Student: A histidine surrounded by arginines sits in this site on the flagellar protein FliJ from Burkholderia. What suits such a surface?

The target sequence is: MKATDVGIRVLATLDARAMRQARDLAGQRAVMAGFATRRAALLMEIGEFEARRTACSMPGSYRPGEWARQCGRLAAIGHEILLREMELTELDERRAQAEDAYRQALAVASHLERRKRKHADRLRQLRRLANAVRERRDESDILDERVNGTSTLY

The starting minibinder is: DKEAKSIEEIAELIRQMIRLAEAMEKEESSNGPNGDSSASIDSLAEKLDSLYERLLRFLRRMRKA

In silico complex, binder last:
């Protein structure tokens, strides 16, 4: 097996690994997009509950039973906001972990691409040098024919 | 003789390169997309890069001779 054939096999293997890495990166981007979508939804829901709380806090005259129901309504709204703020905090932690994993995977992909380019360049150098060595050997064979006996017309 | 020694050394380098290429192919085909397979392929490719550099040096010397 020629050294150039070995180089072609190695490049094919590196390319297969790089294609797998690209699929992993795409999956990680989808996960991060999912976090971004849920985060936007949570912020929107919090804003809606805050608007309701403000509307319920408007000044006015209240009967005794009405005041108790209003306080209960405000407490329920506050509870709904708290739950979403807690989910938002956990979501931001999970997003940060996913971003760290993505950066690491991106570094791996970048390293694989550099290695592919380096190997392809070495394969080109190998091919050029092998050709040059072959050409020099052919020239030496012609010279040896002249030295060994007879001039020939070509 | 100098040419005979150079040819044998090149043949040994190519045999080592073939073994590393086969090891890389085995690692790629036997594992999933992640994990120790990636680290193993990187290690094998680094060894192969070193053998490539040695082979290129031999060919440069043969071209000059």
């Amino acid at each position: 097996m020629k050294a150039t054939d070995v180089g072609i096999r190695v490049l094919a293997t590196l390319d297969a690994r790089a294609m797998r890495q690209a699929r992993d990166l795409a999956g990680q981007r989808a996960v991060m997009a999912g976090f971004a979508t849920r985060r936007a939804a949570l912020l929107m829901e919090i804003g809606e509950f805050e608007a309701r709380r403000t509307a319920c806090s408007m000044p006015g005259s209240y009967r005794p039973g009405e005041w108790a129901r209003q306080c209960g309504r405000l407490a329920a709204i506050g509870h709904e906001i708290l739950l979403r703020e807690m989910e938002l905090t956990e979501l931001d932690e999970r997003r940060a972990q996913a971003e760290d994993a993505y950066r690491q995977a991106l570094a791996v992909a970048s390293h694989l691409e550099r290695r592919k380019r380096k190997h392809a360049d070495r394969l080109r150098q190998l091919r050029r040098l092998a050709n040059a060595v072959r050409e020099r050997r052919d020239e030496s064979d012609i010279l040896d024919e002249r030295v060994n006996g007879t001039s020939t017309l070509y | 003789d100098k040419e005979a020694k150079s040819i044998e050394e090149i043949a040994e380098l190519i045999r080592q390169m073939i073994r590393l290429a086969e090891a890389m192919e085995k690692e790629e085909s036997s594992n999933g997309p992640n994990g120790d397979s990636s680290a193993s392929i990187d290690s094998l490719a680094e060894k192969l890069d070193s053998l490539y550099e040695r082979l290129l040096r031999f060919l440069r010397r043969m071209r000059k001779a």

Tutor: We can compare each mutant with the current lead, initially this starting design. Structures and binding effects alike are predictions and may be mistaken.

Student: What happens with M24Q and L48K?

Tutor: They are predicted to weaken binding greatly. Met24 in the binder's first helix touches the target's Val10, Thr13 and Leu14, and Leu48 in its second helix also meets Val10. The mutant cannot be placed reliably. Polar groups probably suit this greasy patch poorly, though either edit could be responsible.

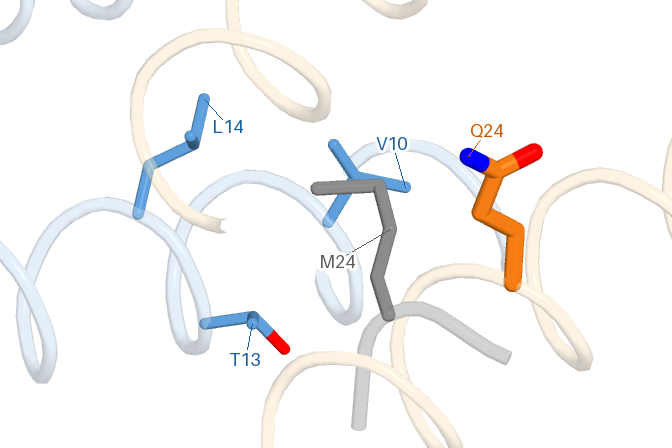
M24Q overlaid on the earlier pose, with the old side chain gray, the new one orange, and target Val10, Thr13 and Leu14 blue. Only one of the repeated predictions is pictured each time, with dashes for its possible hydrogen bonds; only those that persist from model to model count as bonds in the text.

Student: And E22K with L59N?

Tutor: The modelled interaction gets much weaker, leaving no dependable pose. Binder Glu22 only grazes target Arg9, while Leu59 lies against target Leu126 and Leu129. Lost hydrophobic contact, repulsion from the arginine, or both may be to blame.

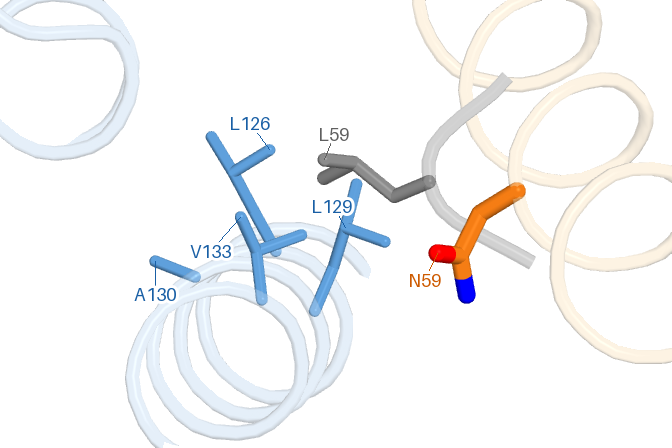
L59N beside target Leu126, Leu129, Ala130 and Val133.

Student: What about E28A and S50E?

Tutor: This mutant is predicted to bind worse. Binder Glu28 contacts target Thr13, Ala16 and Arg17 and forms a salt bridge with Arg20; alanine scarcely reaches the surface. Position 50 has no lasting contact either way, so E28A is the likelier cause.

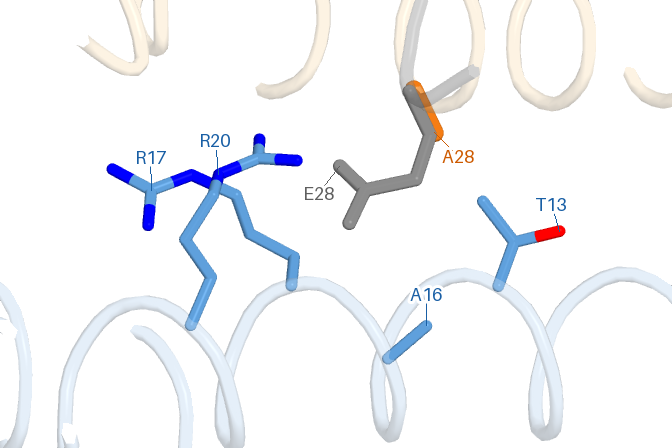
E28A near target Thr13, Ala16, Arg17 and Arg20.

Student: How do E25M and Y52M fare?

Tutor: They are predicted to be tolerated, without displacing the current lead. Binder Met25 trades a salt bridge with target Arg9 for packing against it. Met52 keeps tyrosine's contacts with target His119 and Arg122, but not Leu126.

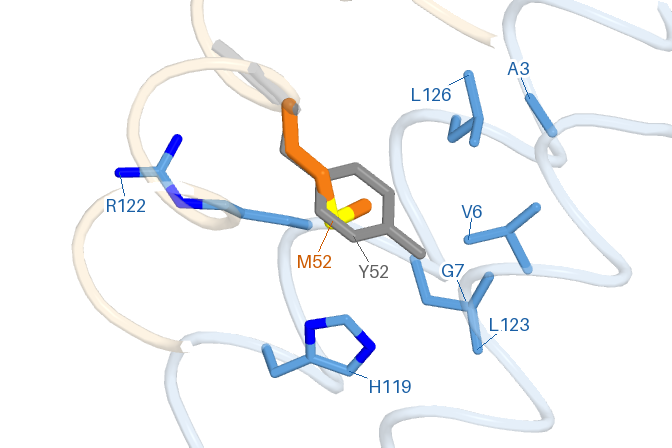
Y52M with target His119, Arg122, Leu123 and Leu126.

Student: What does L59M do?

Tutor: Predicted binding hardly changes, so leucine stays. Methionine keeps target Leu129 and exchanges Leu126 for Ala130, suggesting some latitude in hydrophobic shape.

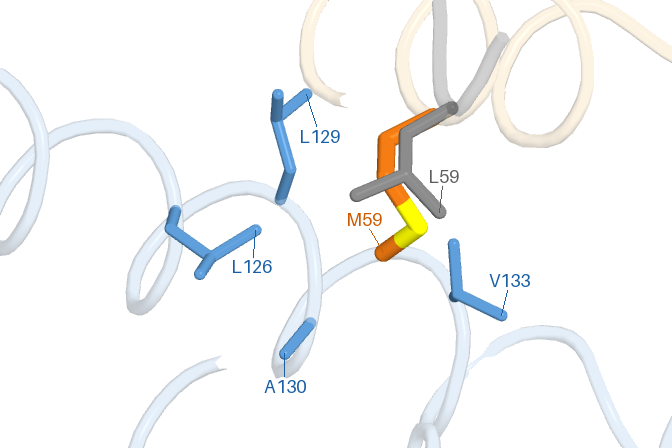
L59M among target Leu126, Leu129, Ala130 and Val133.

Student: And A45H with Y52F?

Tutor: The modelled interface improves, and this becomes the current lead. Binder His45 retains alanine's contact with target Arg115 and also reaches Leu14. Phe52 stays against target His119 and Arg122, though it loses Leu126. Fuller packing at 45 or shedding the hydroxyl at 52 could help, but neither edit is isolated.

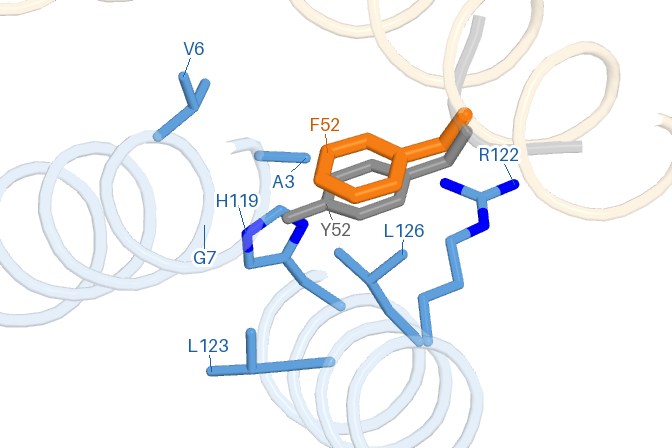
Y52F with target His119, Arg122, Leu123 and Leu126.

Student: What about E25Q?

Tutor: It is predicted to weaken binding. Binder Glu25 makes a salt bridge with target Arg9 and touches Thr13. Glutamine hydrogen-bonds to and rests on Arg9, but lacks the charge and the Thr13 contact. Charge may contribute, yet neutral methionine is tolerated alongside Y52M, so that explanation is incomplete.

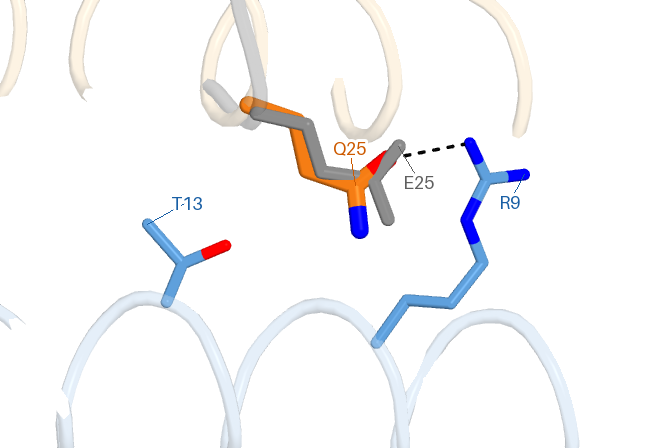
E25Q beside target Arg9 and Thr13.

Student: How about I14Y and H45I?

Tutor: The modelled interface deteriorates sharply. Binder Ile14 touches target Ala3, whereas tyrosine also spreads over Met1, Lys2 and Val6, adding backbone hydrogen bonds. Ile45 keeps histidine's packing partners, while binder Phe52 slips off target Arg122. These contacts don't readily explain so large a drop; touching more residues is no guarantee of improvement.

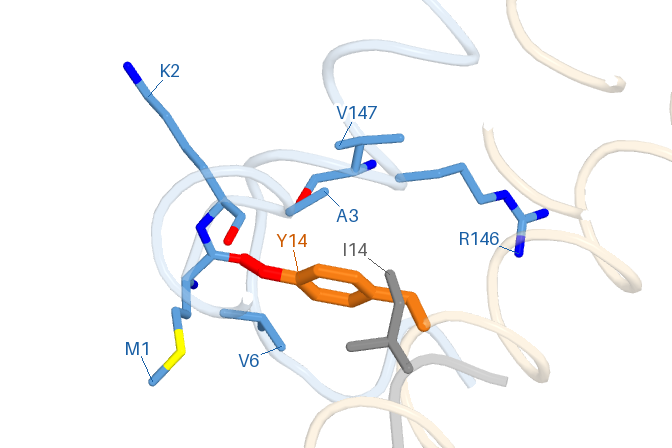
I14Y near target Met1, Lys2, Ala3 and Val6.

Student: What comes of E25K with L48Q?

Tutor: The pair is predicted to be very damaging, and its placement is uncertain. Lysine puts a positive charge where glutamate pairs with target Arg9, and glutamine brings a polar group where leucine covers target Val10. Either could hurt.

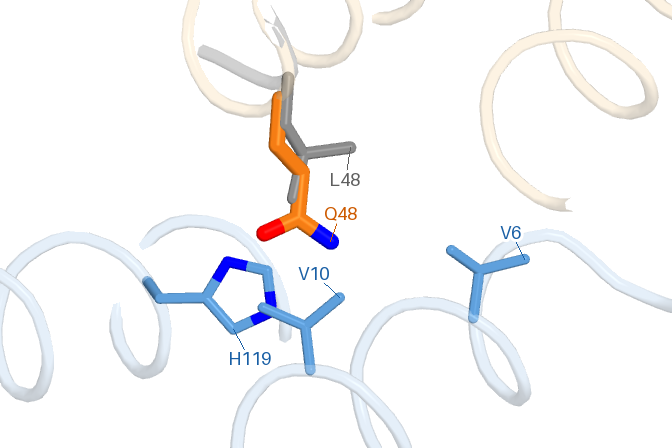
L48Q overlaid on the earlier pose, with target Val6, Val10 and His119.

Student: And F52K with L59V?

Tutor: This mutant is predicted to bind far worse, with no trustworthy arrangement. Binder Phe52 rests on target His119 and Arg122, where lysine may be repelled. Valine may also fall short of target Leu129, which Leu59 reaches.

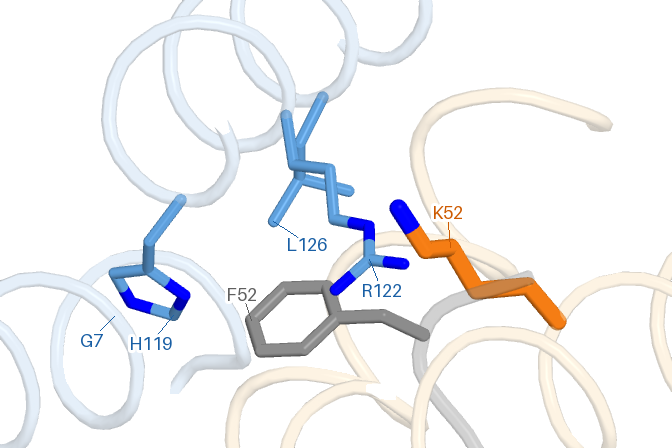
F52K superimposed on the earlier pose, with target Gly7, His119, Arg122 and Leu126.

Student: What does I7E do?

Tutor: It is predicted to strengthen binding and joins the current lead. Binder Ile7 has no stable partner on the target, whereas glutamate forms a salt bridge with target Arg137, apparently extending the interface.

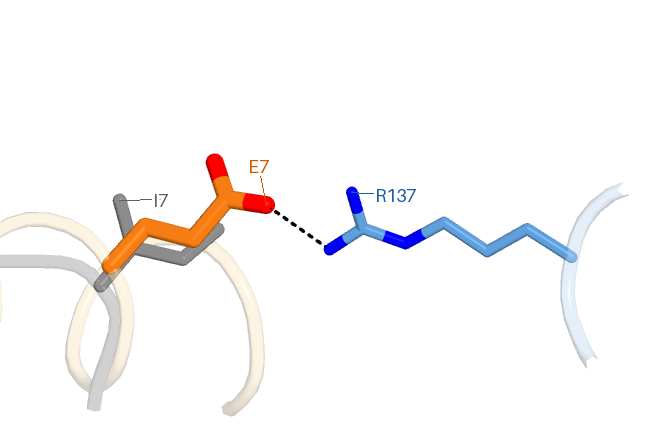
I7E beside target Arg137.

Student: How does I41F fare?

Tutor: The modelled interaction gets stronger, so the edit is carried forward. Binder Ile41 merely brushes target Arg17, while phenylalanine lies across Thr13, Leu14 and Arg17. The broad ring probably covers surface that isoleucine leaves open. Elsewhere, binder Glu22 gains a salt bridge to target Arg9, and binder Asp49 loses its bridge to target Lys118.

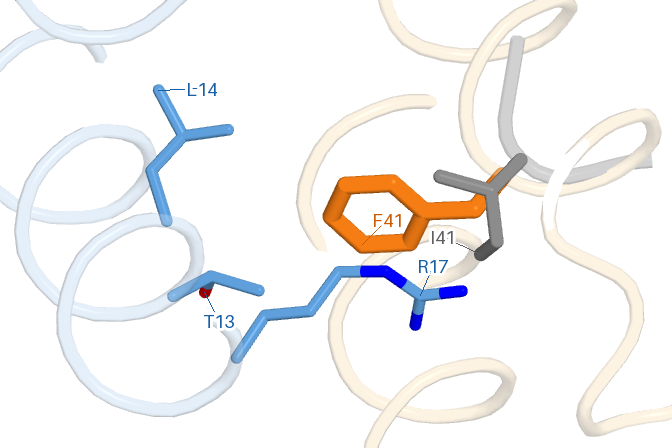
I41F with target Thr13, Leu14 and Arg17.

Student: What about S38R?

Tutor: It is predicted to be tolerated, but isn't kept. Serine skims target Arg17 and Val108, and arginine settles against Val108. Binder His45 loses a hydrogen bond it now makes to target His119, perhaps cancelling any gain.

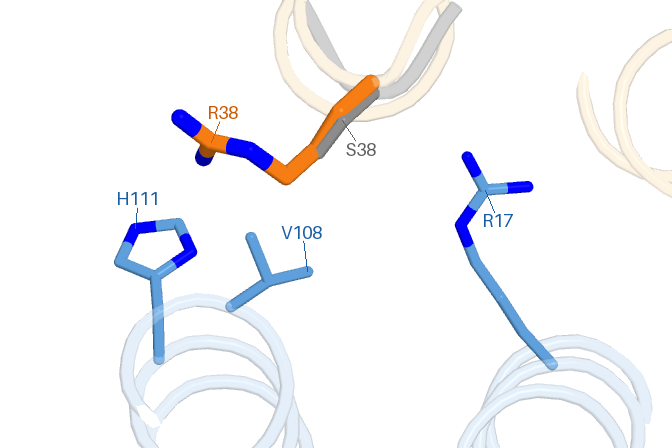
S38R near target Arg17, Val108 and His111.

Student: And E53D?

Tutor: The modelled interaction is about as strong, so glutamate stays. Aspartate turns a marginal contact with target Arg122 into a salt bridge, but binder His45 again loses its hydrogen bond to target His119.

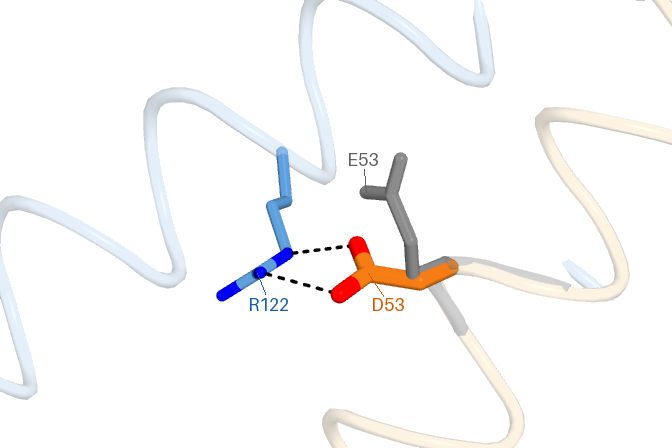
E53D beside target Arg122.

Student: What happens with E27I?

Tutor: Predicted binding is much the same, and the current lead stands. Binder Glu27 has no persistent contact and isoleucine only grazes target Arg17, so little seems at stake.

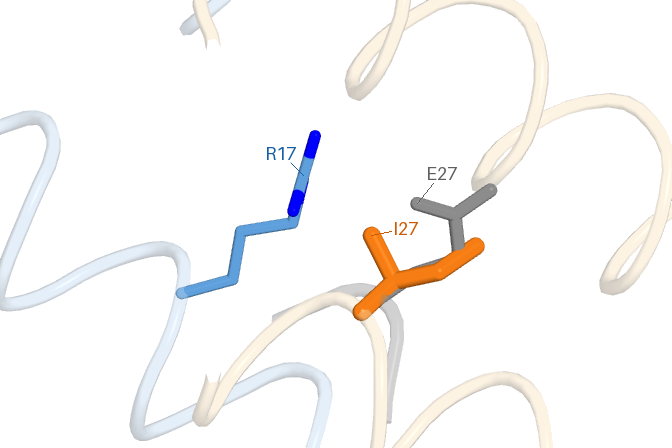
E27I near target Arg17.

Student: How about E12S and L56M?

Tutor: They are predicted to be neutral and aren't adopted. Binder position 12 remains off the interface. Met56 covers target Gln125, Leu126 and Leu129 as leucine does, although binder Arg60 loses its hydrogen bond to Gln125.

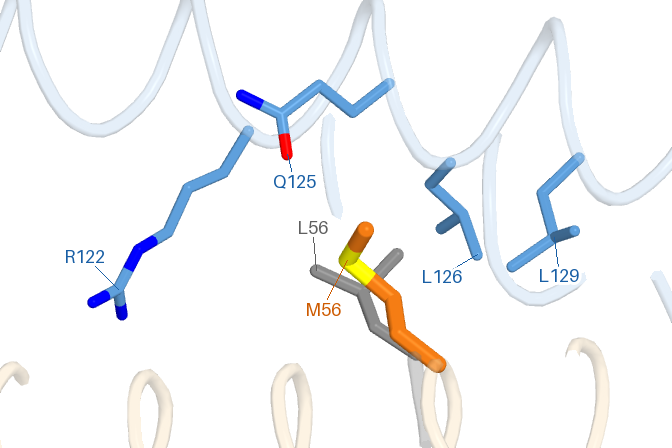
L56M among target Arg122, Gln125, Leu126 and Leu129.

Student: What does N31G do?

Tutor: The modelled interface is essentially unchanged, so asparagine stays. Neither residue engages the target steadily from this binder loop.

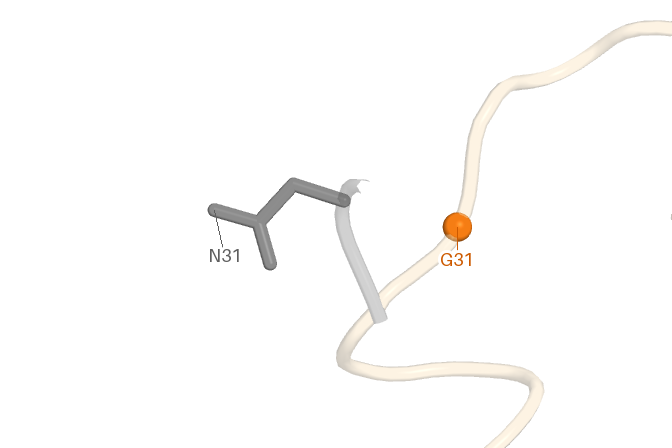
N31G, with the old binder overlaid on the new pose and no target residue close enough to draw.

Student: Which design comes out best overall?

Tutor: The one carrying I7E, I41F, A45H and Y52F, which is predicted to bind far better than the start, with a confidently modelled interface.

Its sequence is: DKEAKSEEEIAELIRQMIRLAEAMEKEESSNGPNGDSSASFDSLHEKLDSLFERLLRFLRRMRKA

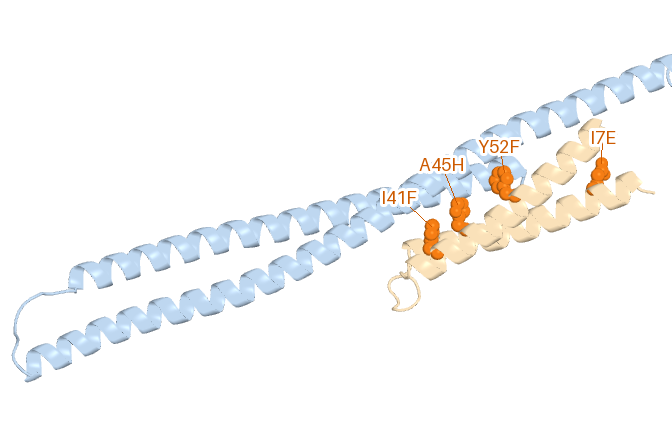
The final complex, with the target pale blue, the binder pale orange and side chains that differ from the start as orange spheres.

Student: So what does this target want from a binder?

Tutor: The predictions favor a hydrophobic strip bordered by acidic side chains. Binder Met24 and Leu48 cover target Val10, Phe41 spreads its ring over target Thr13, Leu14 and Arg17, and Leu55, Leu56 and Leu59 line the target's Leu126 and Leu129 patch. Binder His45 and Phe52 are favored as a pair around target His119. Methionine is tolerated at 52, 56 and 59 in these mutants.

Around that strip, the target's arginines invite carboxylates. Binder Glu7 meets target Arg137, Glu22 and Glu25 meet Arg9, Glu28 meets Arg17 and Arg20, Asp42 and Glu46 meet Arg115, and Asp49 meets Arg122. A new salt bridge doesn't always help, as E53D shows.

The predictions argue against polar or charged replacements at binder positions 24, 48, 52 and 59, lysine facing target Arg9, glutamine at 25, trimming Glu28, and combining I14Y with H45I. Apart from E25Q, those warnings come from paired edits, so each edit's share remains uncertain.